# Fitting a minibinder to the ferric uptake regulation protein

The surface this binder covers is a patchwork of helices and loops, where arginines and exposed hydrophobic side chains lie beside a run of serines and threonines. It belongs to the ferric uptake regulation protein from Marinifilaceae.

Target sequence: MDLDQRIKDKMMKNNIRPSMPRTRIYKYLLEHRNHPTVDTIYKALQSELFSLSKTTVYNTLALFTDKGLVRAIGIEDKELRYDADLHTHGHFKCVKCHAIFDFELDLDTINLQGLSQFIAEDYHLNVKGVCRNCQEV

Starting minibinder, 94 residues: GEVDAEKIAKEYYLGEDEEEEEYVVEGMREVAKLENNPEIAANILKQFLDIYAGLIDGTYKEENIEASLEELAERLGVDPETVIEYYRKFAKKV

All structures here are computed, and every effect on binding is an estimate drawn from them that no experiment has checked. Each mutant is made from the best design so far, called the template, and compared with it. Mutations are always in the binder, and target residues are marked as such.

## The patch around target F50

Binder residues N43 in helix 3 and L76 in helix 4 both rest against target F50, while E21 has no steady partner. What does E21W+N43L+L76W do?

Predicted binding is weaker, and the mutant cannot be placed reliably on the target. A phenylalanine usually welcomes hydrophobic neighbors, but tryptophan may be too bulky for the space leucine fills.

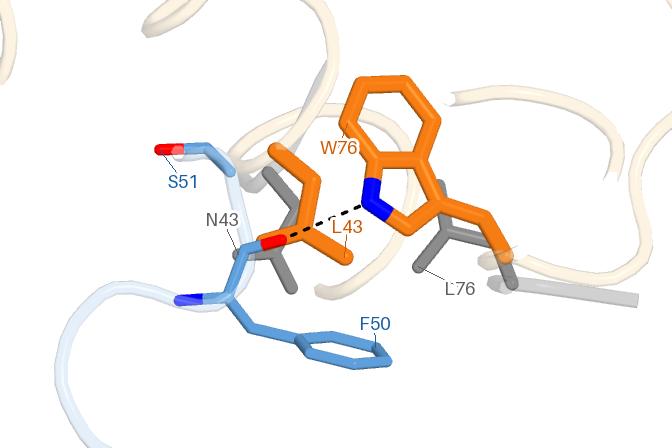
N43L and L76W beside target F50 and S51, with old side chains in gray, new ones in orange and target residues in blue. These views use one predicted model apiece and draw its polar contacts as dashes; a bond that most other predictions lack is treated as absent in the text.

R75 lies against target F50 and hydrogen-bonds to its backbone, whereas loop residue L14 makes no lasting contact. How does L14F+R75E fare?

It gives far weaker predicted binding and no trustworthy pose. Glutamate cannot donate a hydrogen bond as arginine does, which may cost the binder its hold on that backbone.

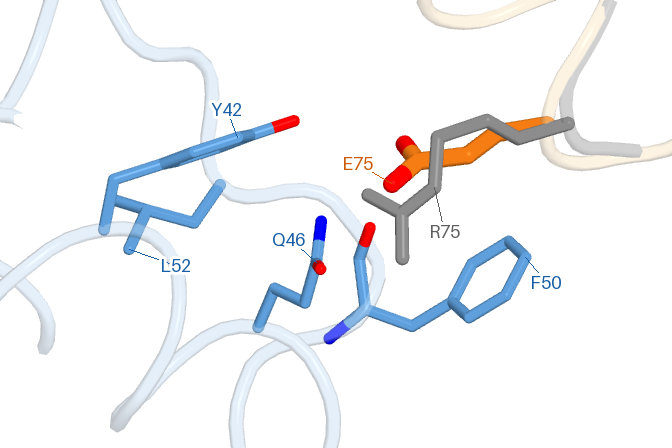
R75E, overlaid on the template's pose, near target Y42, Q46, F50 and L52.

What about E11T+N43Q, which shortens a helix 1 residue touching target M20 and lengthens the amide touching target F50?

Predicted binding becomes much weaker. No clear arrangement emerges, and the contacts do not explain why such modest changes cost so much.

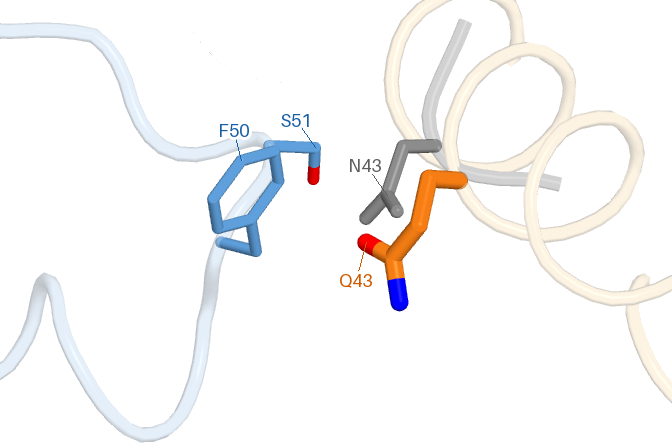
N43Q next to target F50 and S51.

Along helix 4, E71 hydrogen-bonds to target Y42, L72 meets target F50 and S51, and R75 holds target F50. What follows from E71A+L72G+R75N?

The result is far weaker predicted binding, with the binder's position uncertain. The shorter side chains probably fail to reach their partners, and glycine may also loosen the helix.

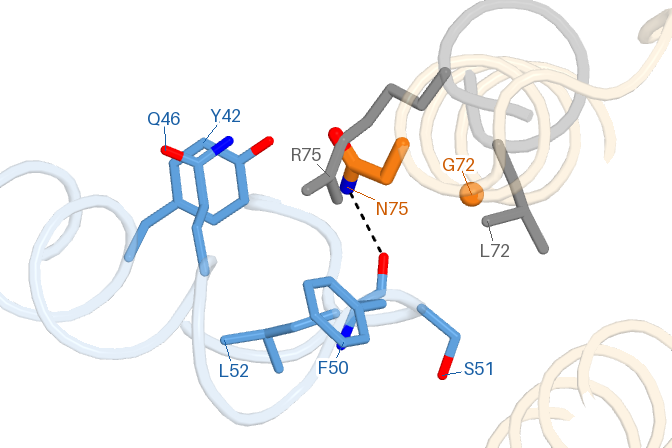
R75N and L72G with target Y42, Q46, F50, S51 and L52.

Suppose the neighbors R75 and L76, both against target F50, change together. Where does R75E+L76V lead?

Predicted binding is much weaker, and no dependable complex is found. Beyond the lost hydrogen-bond donor, valine has less reach than leucine and suits a helix less well, so both mutations may contribute.

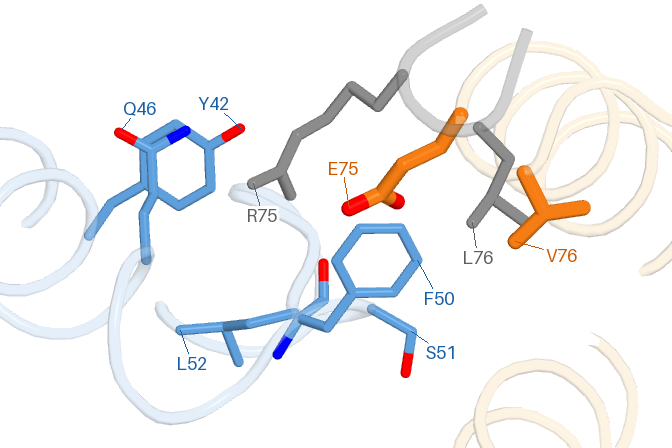
R75E and L76V near target F50, S51 and L52.

## Helix 3 and its neighbors

D50 sits against target P21 and T56, D57 forms a salt bridge with target R22, and Y60 leans on target T55. What is the effect of D50A+D57A+Y60F?

This mutant has far weaker predicted binding and no settled pose. Removing the charge that pairs with target R22 is a plausible cause, though the three mutations cannot be separated.

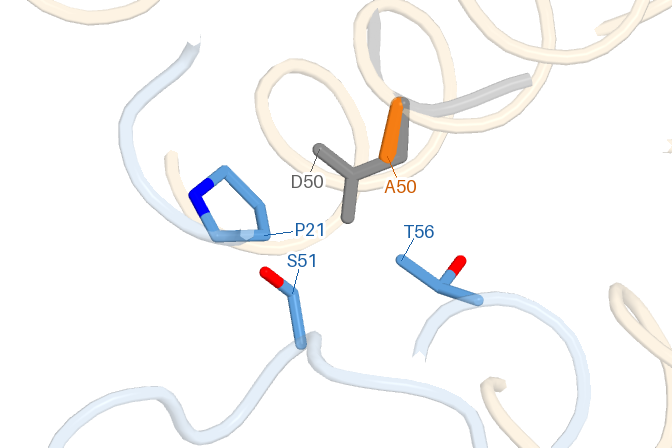
D50A, overlaid on the template's pose, with target P21, S51 and T56.

N43 contacts target F50, G54 just grazes target R22, and S68 brushes target S53 and T55. How does N43D+G54R+S68N compare?

Binding is predicted to be much weaker, and the new contacts are uncertain. An arginine near target R22 could be repelled, and aspartate may be a poor neighbor for a nonpolar ring.

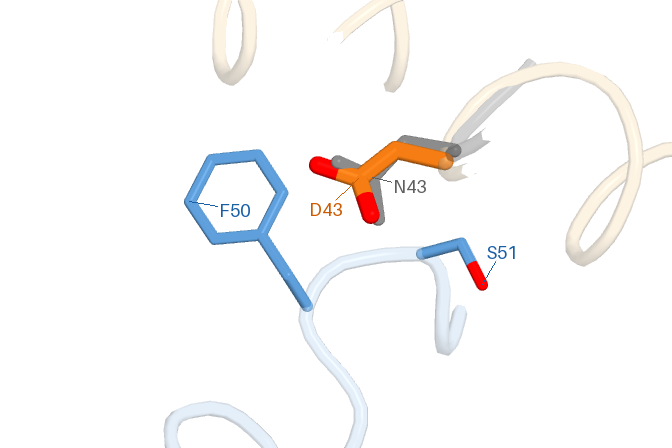
N43D, overlaid on the template's pose, beside target F50 and S51.

E71K+L76M reverses the charge of the residue bonded to target Y42 and puts a more flexible side chain by target F50. What happens?

Far weaker predicted binding follows, without a reliable placement. Lysine cannot accept a hydrogen bond from tyrosine as glutamate can, and methionine may fit the phenylalanine less snugly.

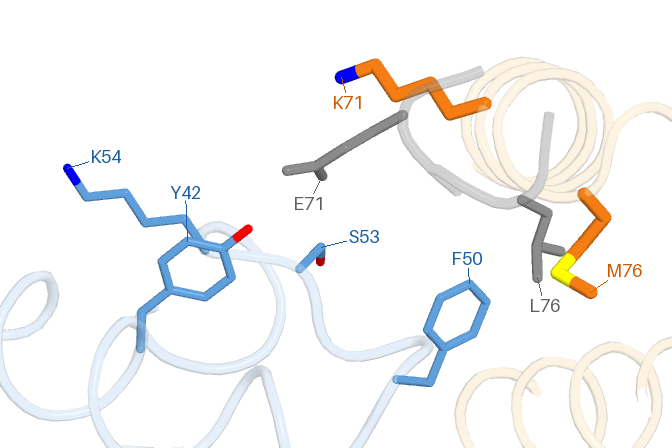
L76M and E71K with target Y42, F50, S53 and K54.

E11 rests on target M20, A53 scarcely reaches target R22, and T59 touches target L63 while its backbone bonds to target N59. What does E11I+A53L+T59S bring?

Predicted binding is stronger, and this mutant replaces the starting design as the template. L53 now lies against target R17 and R22. S59 keeps the threonine's contacts and adds a hydrogen bond to target R22, while I11 only skims target M20.

Arginine has a hydrocarbon stem beneath its charged tip, so leucine can be a good partner for it. The gain probably arises around these arginines, although no single mutation can be credited.

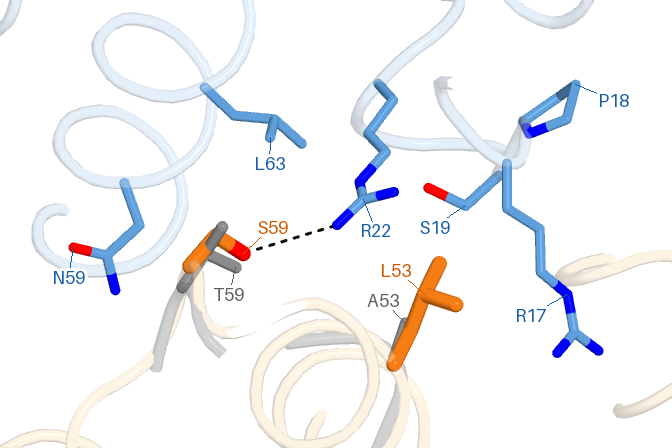
T59S and A53L among target R17, R22, N59 and L63.

With L53 against target R17 and R22, and R75 bonded to the backbone of target F50, what comes of L53Q+R75K?

Predicted binding turns much weaker, and the pose is unresolved. Glutamine may cover the arginine stems less well than leucine, but this pair alone cannot show which mutation is responsible.

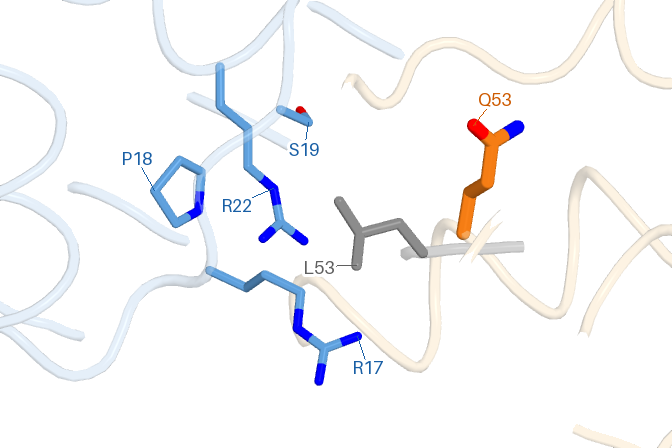
L53Q near target R17, P18, S19 and R22.

D57 pairs with target R22, and L72 nestles against target F50 and S51. How does the interface respond to D57E+L72F?

The modeled complex loses definition, and predicted binding is far weaker. Charge and hydrophobicity are preserved, but both side chains grow, suggesting that size matters at one or both sites.

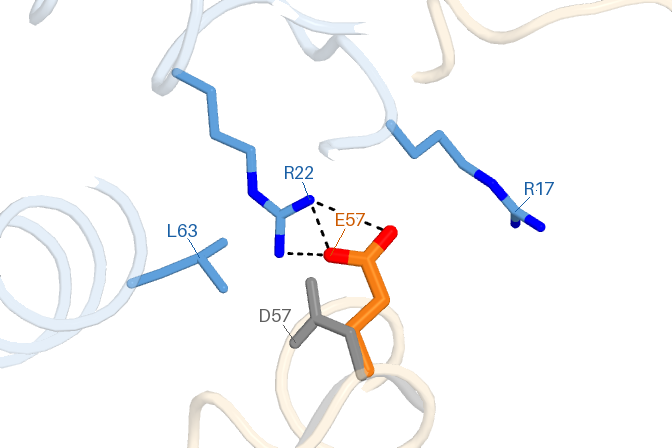
D57E with target R17, R22 and L63.

## Helix 4 along the target loop

N64 touches target T55, and R75 still lies on target F50 and bonds to its backbone. What does N64G+R75K do?

It makes predicted binding stronger, and both mutations join the template. K75 keeps the contacts with target F50 and adds a hydrogen bond to the backbone of target L52. G64 hardly meets target T55, but Y60 now hydrogen-bonds to target S53 and T56 and presses against the latter.

Lysine's compact tip may fit between the backbone carbonyls, while glycine may give Y60 room to settle. Since lysine is tolerated here, L53Q becomes the likelier cause of the loss with L53Q+R75K.

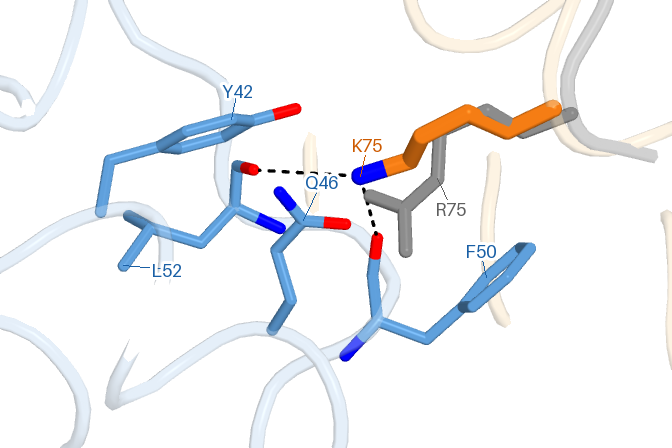
R75K beside target Y42, Q46, F50 and L52.

Q47 hydrogen-bonds to the backbone of target S51, and L72 covers target F50 and S51. What if polar and nonpolar trade places, as in Q47L+L72H?

Much weaker predicted binding results, with no convincing pose. Leucine's side chain cannot make the hydrogen bond, and histidine may be too polar or the wrong shape to stand in for L72.

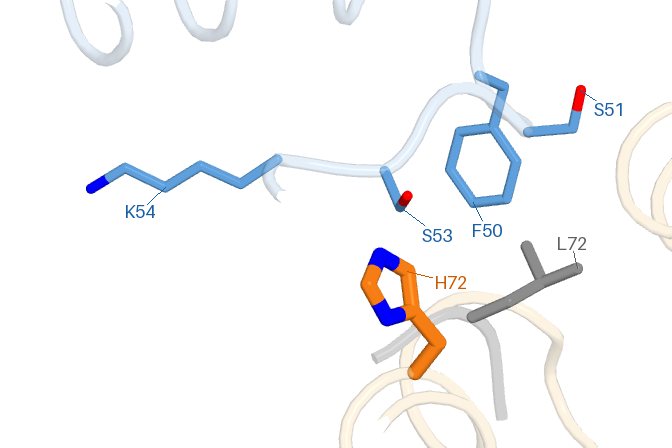
L72H, overlaid on the template's pose, with target F50, S51, S53 and K54.

## Target R17 to P21 and beyond

Y12 lies across target M20 and P21, D50 against target T56, and L72 against target F50 and S51. How does Y12G+D50F+L72I turn out?

Predicted binding is far weaker, and the binder has no well-defined position. Glycine removes an entire aromatic surface, while the new phenylalanine and isoleucine may fit poorly, so any of the three could matter.

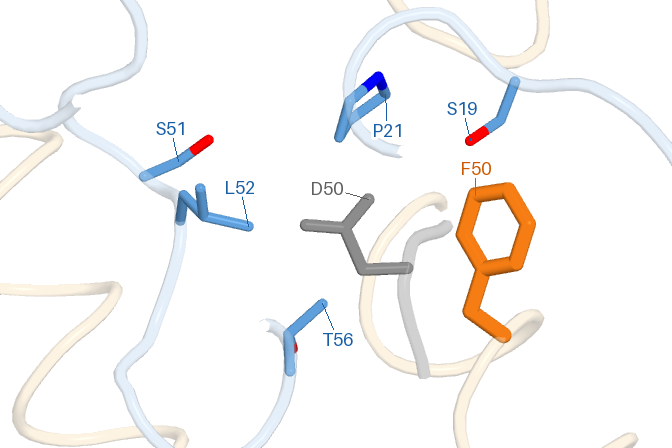
D50F, overlaid on the template's pose, near target P21, S51 and T56.

E20 forms a salt bridge with target R17, and K46 brushes target S51. Y60 bonds to target S53 and T56 and rests on target T55 and T56. What would you expect of E20D+K46F+Y60F?

Predicted binding is about the same, so the template stays. D20 loses the salt bridge, and F60 keeps only its contact with target T55. Q47 also loses its hydrogen bond, and E71 and L72 no longer sit against target Y42 and F50, respectively.

In exchange, F46 and L14 meet target M20, Y12 reaches target S19, and E16 forms a salt bridge with target K8. These gains seem to offset the losses.

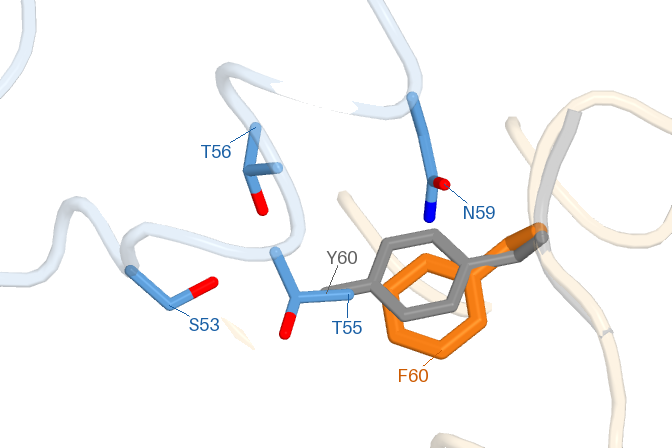
Y60F with target S53, T55, T56 and N59.

L14 grazes target R17, E20 pairs with that arginine, and K75 bonds to the backbone of target F50 and L52. Where does L14I+E20S+K75E leave the design?

Its predicted binding is much weaker. I14 still grazes target R17, S20 has no steady partner, and E75 merely brushes target Q46. Q47 loses its bond, and Y60 loses part of its hold.

New contacts from I11, Y12 and Y13 to target M20, S19 and R17, respectively, apparently cannot compensate. The lost salt bridge and backbone bonds are likely causes, since glutamate offers carbonyl oxygens no donor.

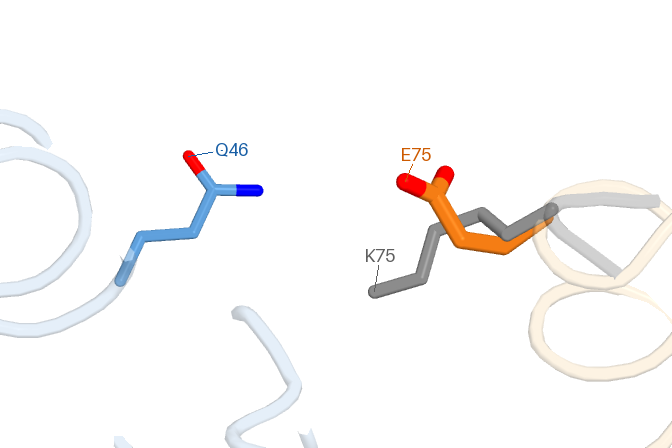
K75E near target Q46, with the template overlaid on the mutant's pose.

I11 skims target M20, Y13 rests on target S19, and S59 touches target N59 and L63, bonding to the former through its backbone. What does I11V+Y13W+S59F change?

Predicted binding ends up far weaker. V11 remains marginal, W13 shifts to target R17, and F59 keeps the backbone bond while meeting target A62, L63 and D66. Y60 gains contact with target N59 but loses its bond to target S53, and Q47 loses its bond to target S51. The larger rings may nudge the binder away from these polar partners.

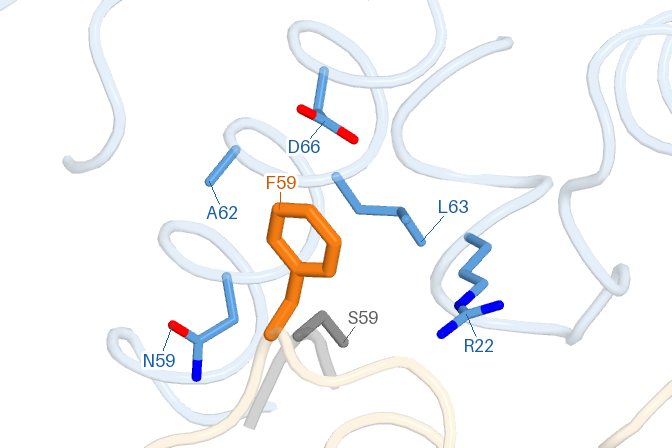
S59F among target R22, N59, A62, L63 and D66.

## The stretch from target S51 to T56

Q47 bonds to the backbone of target S51, and Y60 to target S53 and T56. What is the outcome of Q47P+Y60Q?

Binding is predicted to be far weaker, with no reliable geometry. Proline probably disturbs helix 3, and glutamine lacks tyrosine's reach and flat surface.

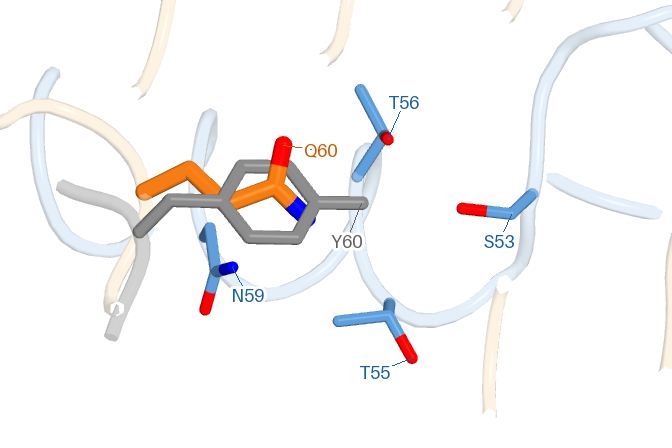
Y60Q, overlaid on the template's pose, with target S53, T55, T56 and N59.

K46 lightly touches target S51, and S68 hydrogen-bonds to target S53. E71 lies against target Y42 and S53, bonding to that tyrosine and to the backbone of target K54. How does K46P+S68V+E71L fare?

Predicted binding is much weaker, and the pose is uncertain. Valine and leucine cannot supply those side-chain hydrogen bonds, and proline may again distort helix 3.

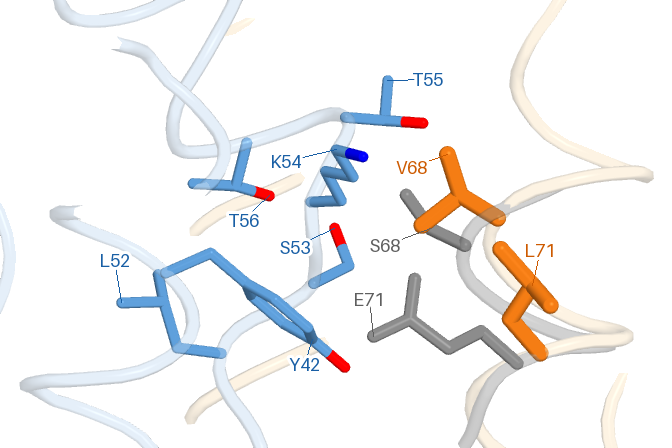
E71L and S68V, overlaid on the template's pose, near target Y42, S53, K54 and T55.

## The whole interface

The best design carries E11I+A53L+T59S together with N64G+R75K, and its predicted binding is far stronger than that of the starting design.

Final sequence: GEVDAEKIAKIYYLGEDEEEEEYVVEGMREVAKLENNPEIAANILKQFLDIYLGLIDGSYKEEGIEASLEELAEKLGVDPETVIEYYRKFAKKV

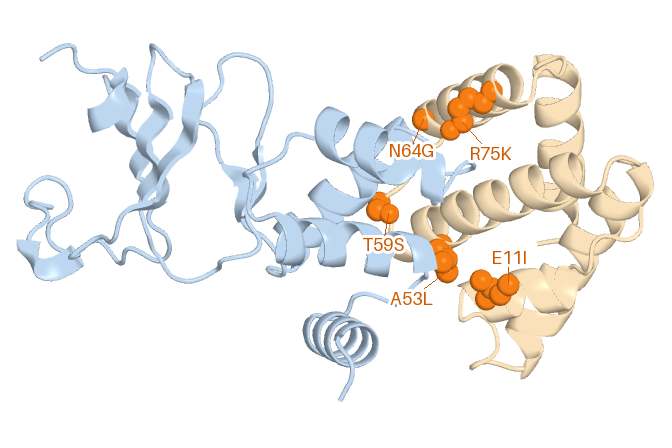
The final complex, with the target in pale blue, the binder in pale orange and side chains that differ from the start as orange spheres.

Because every mutant combines mutations, preferences at single positions are inferences. Around target F50, the predictions favor leucines at binder positions 72 and 76 and a small amide at 43. They also favor hydrogen-bond donors facing that loop's backbone, supplied by Q47 and K75.

Target R17 and R22 appear to suit a hydrophobic residue at binder position 53, with the acids E20 and D57 matching their charges. The aromatic Y12 and Y13 cover target S19 to P21, and the small S59 fits by target N59 and L63. Y60, S68 and E71 provide hydrogen bonds around target Y42 and S53 to T56, with D50 alongside, although losing the E20 salt bridge and Y60 hydroxyl can apparently be offset.

The predictions disfavor mutants with an acid at binder position 75, a basic or nonpolar residue at 71, replacements for L72 or L76, a bulky ring at 50 or 59, or proline within helix 3.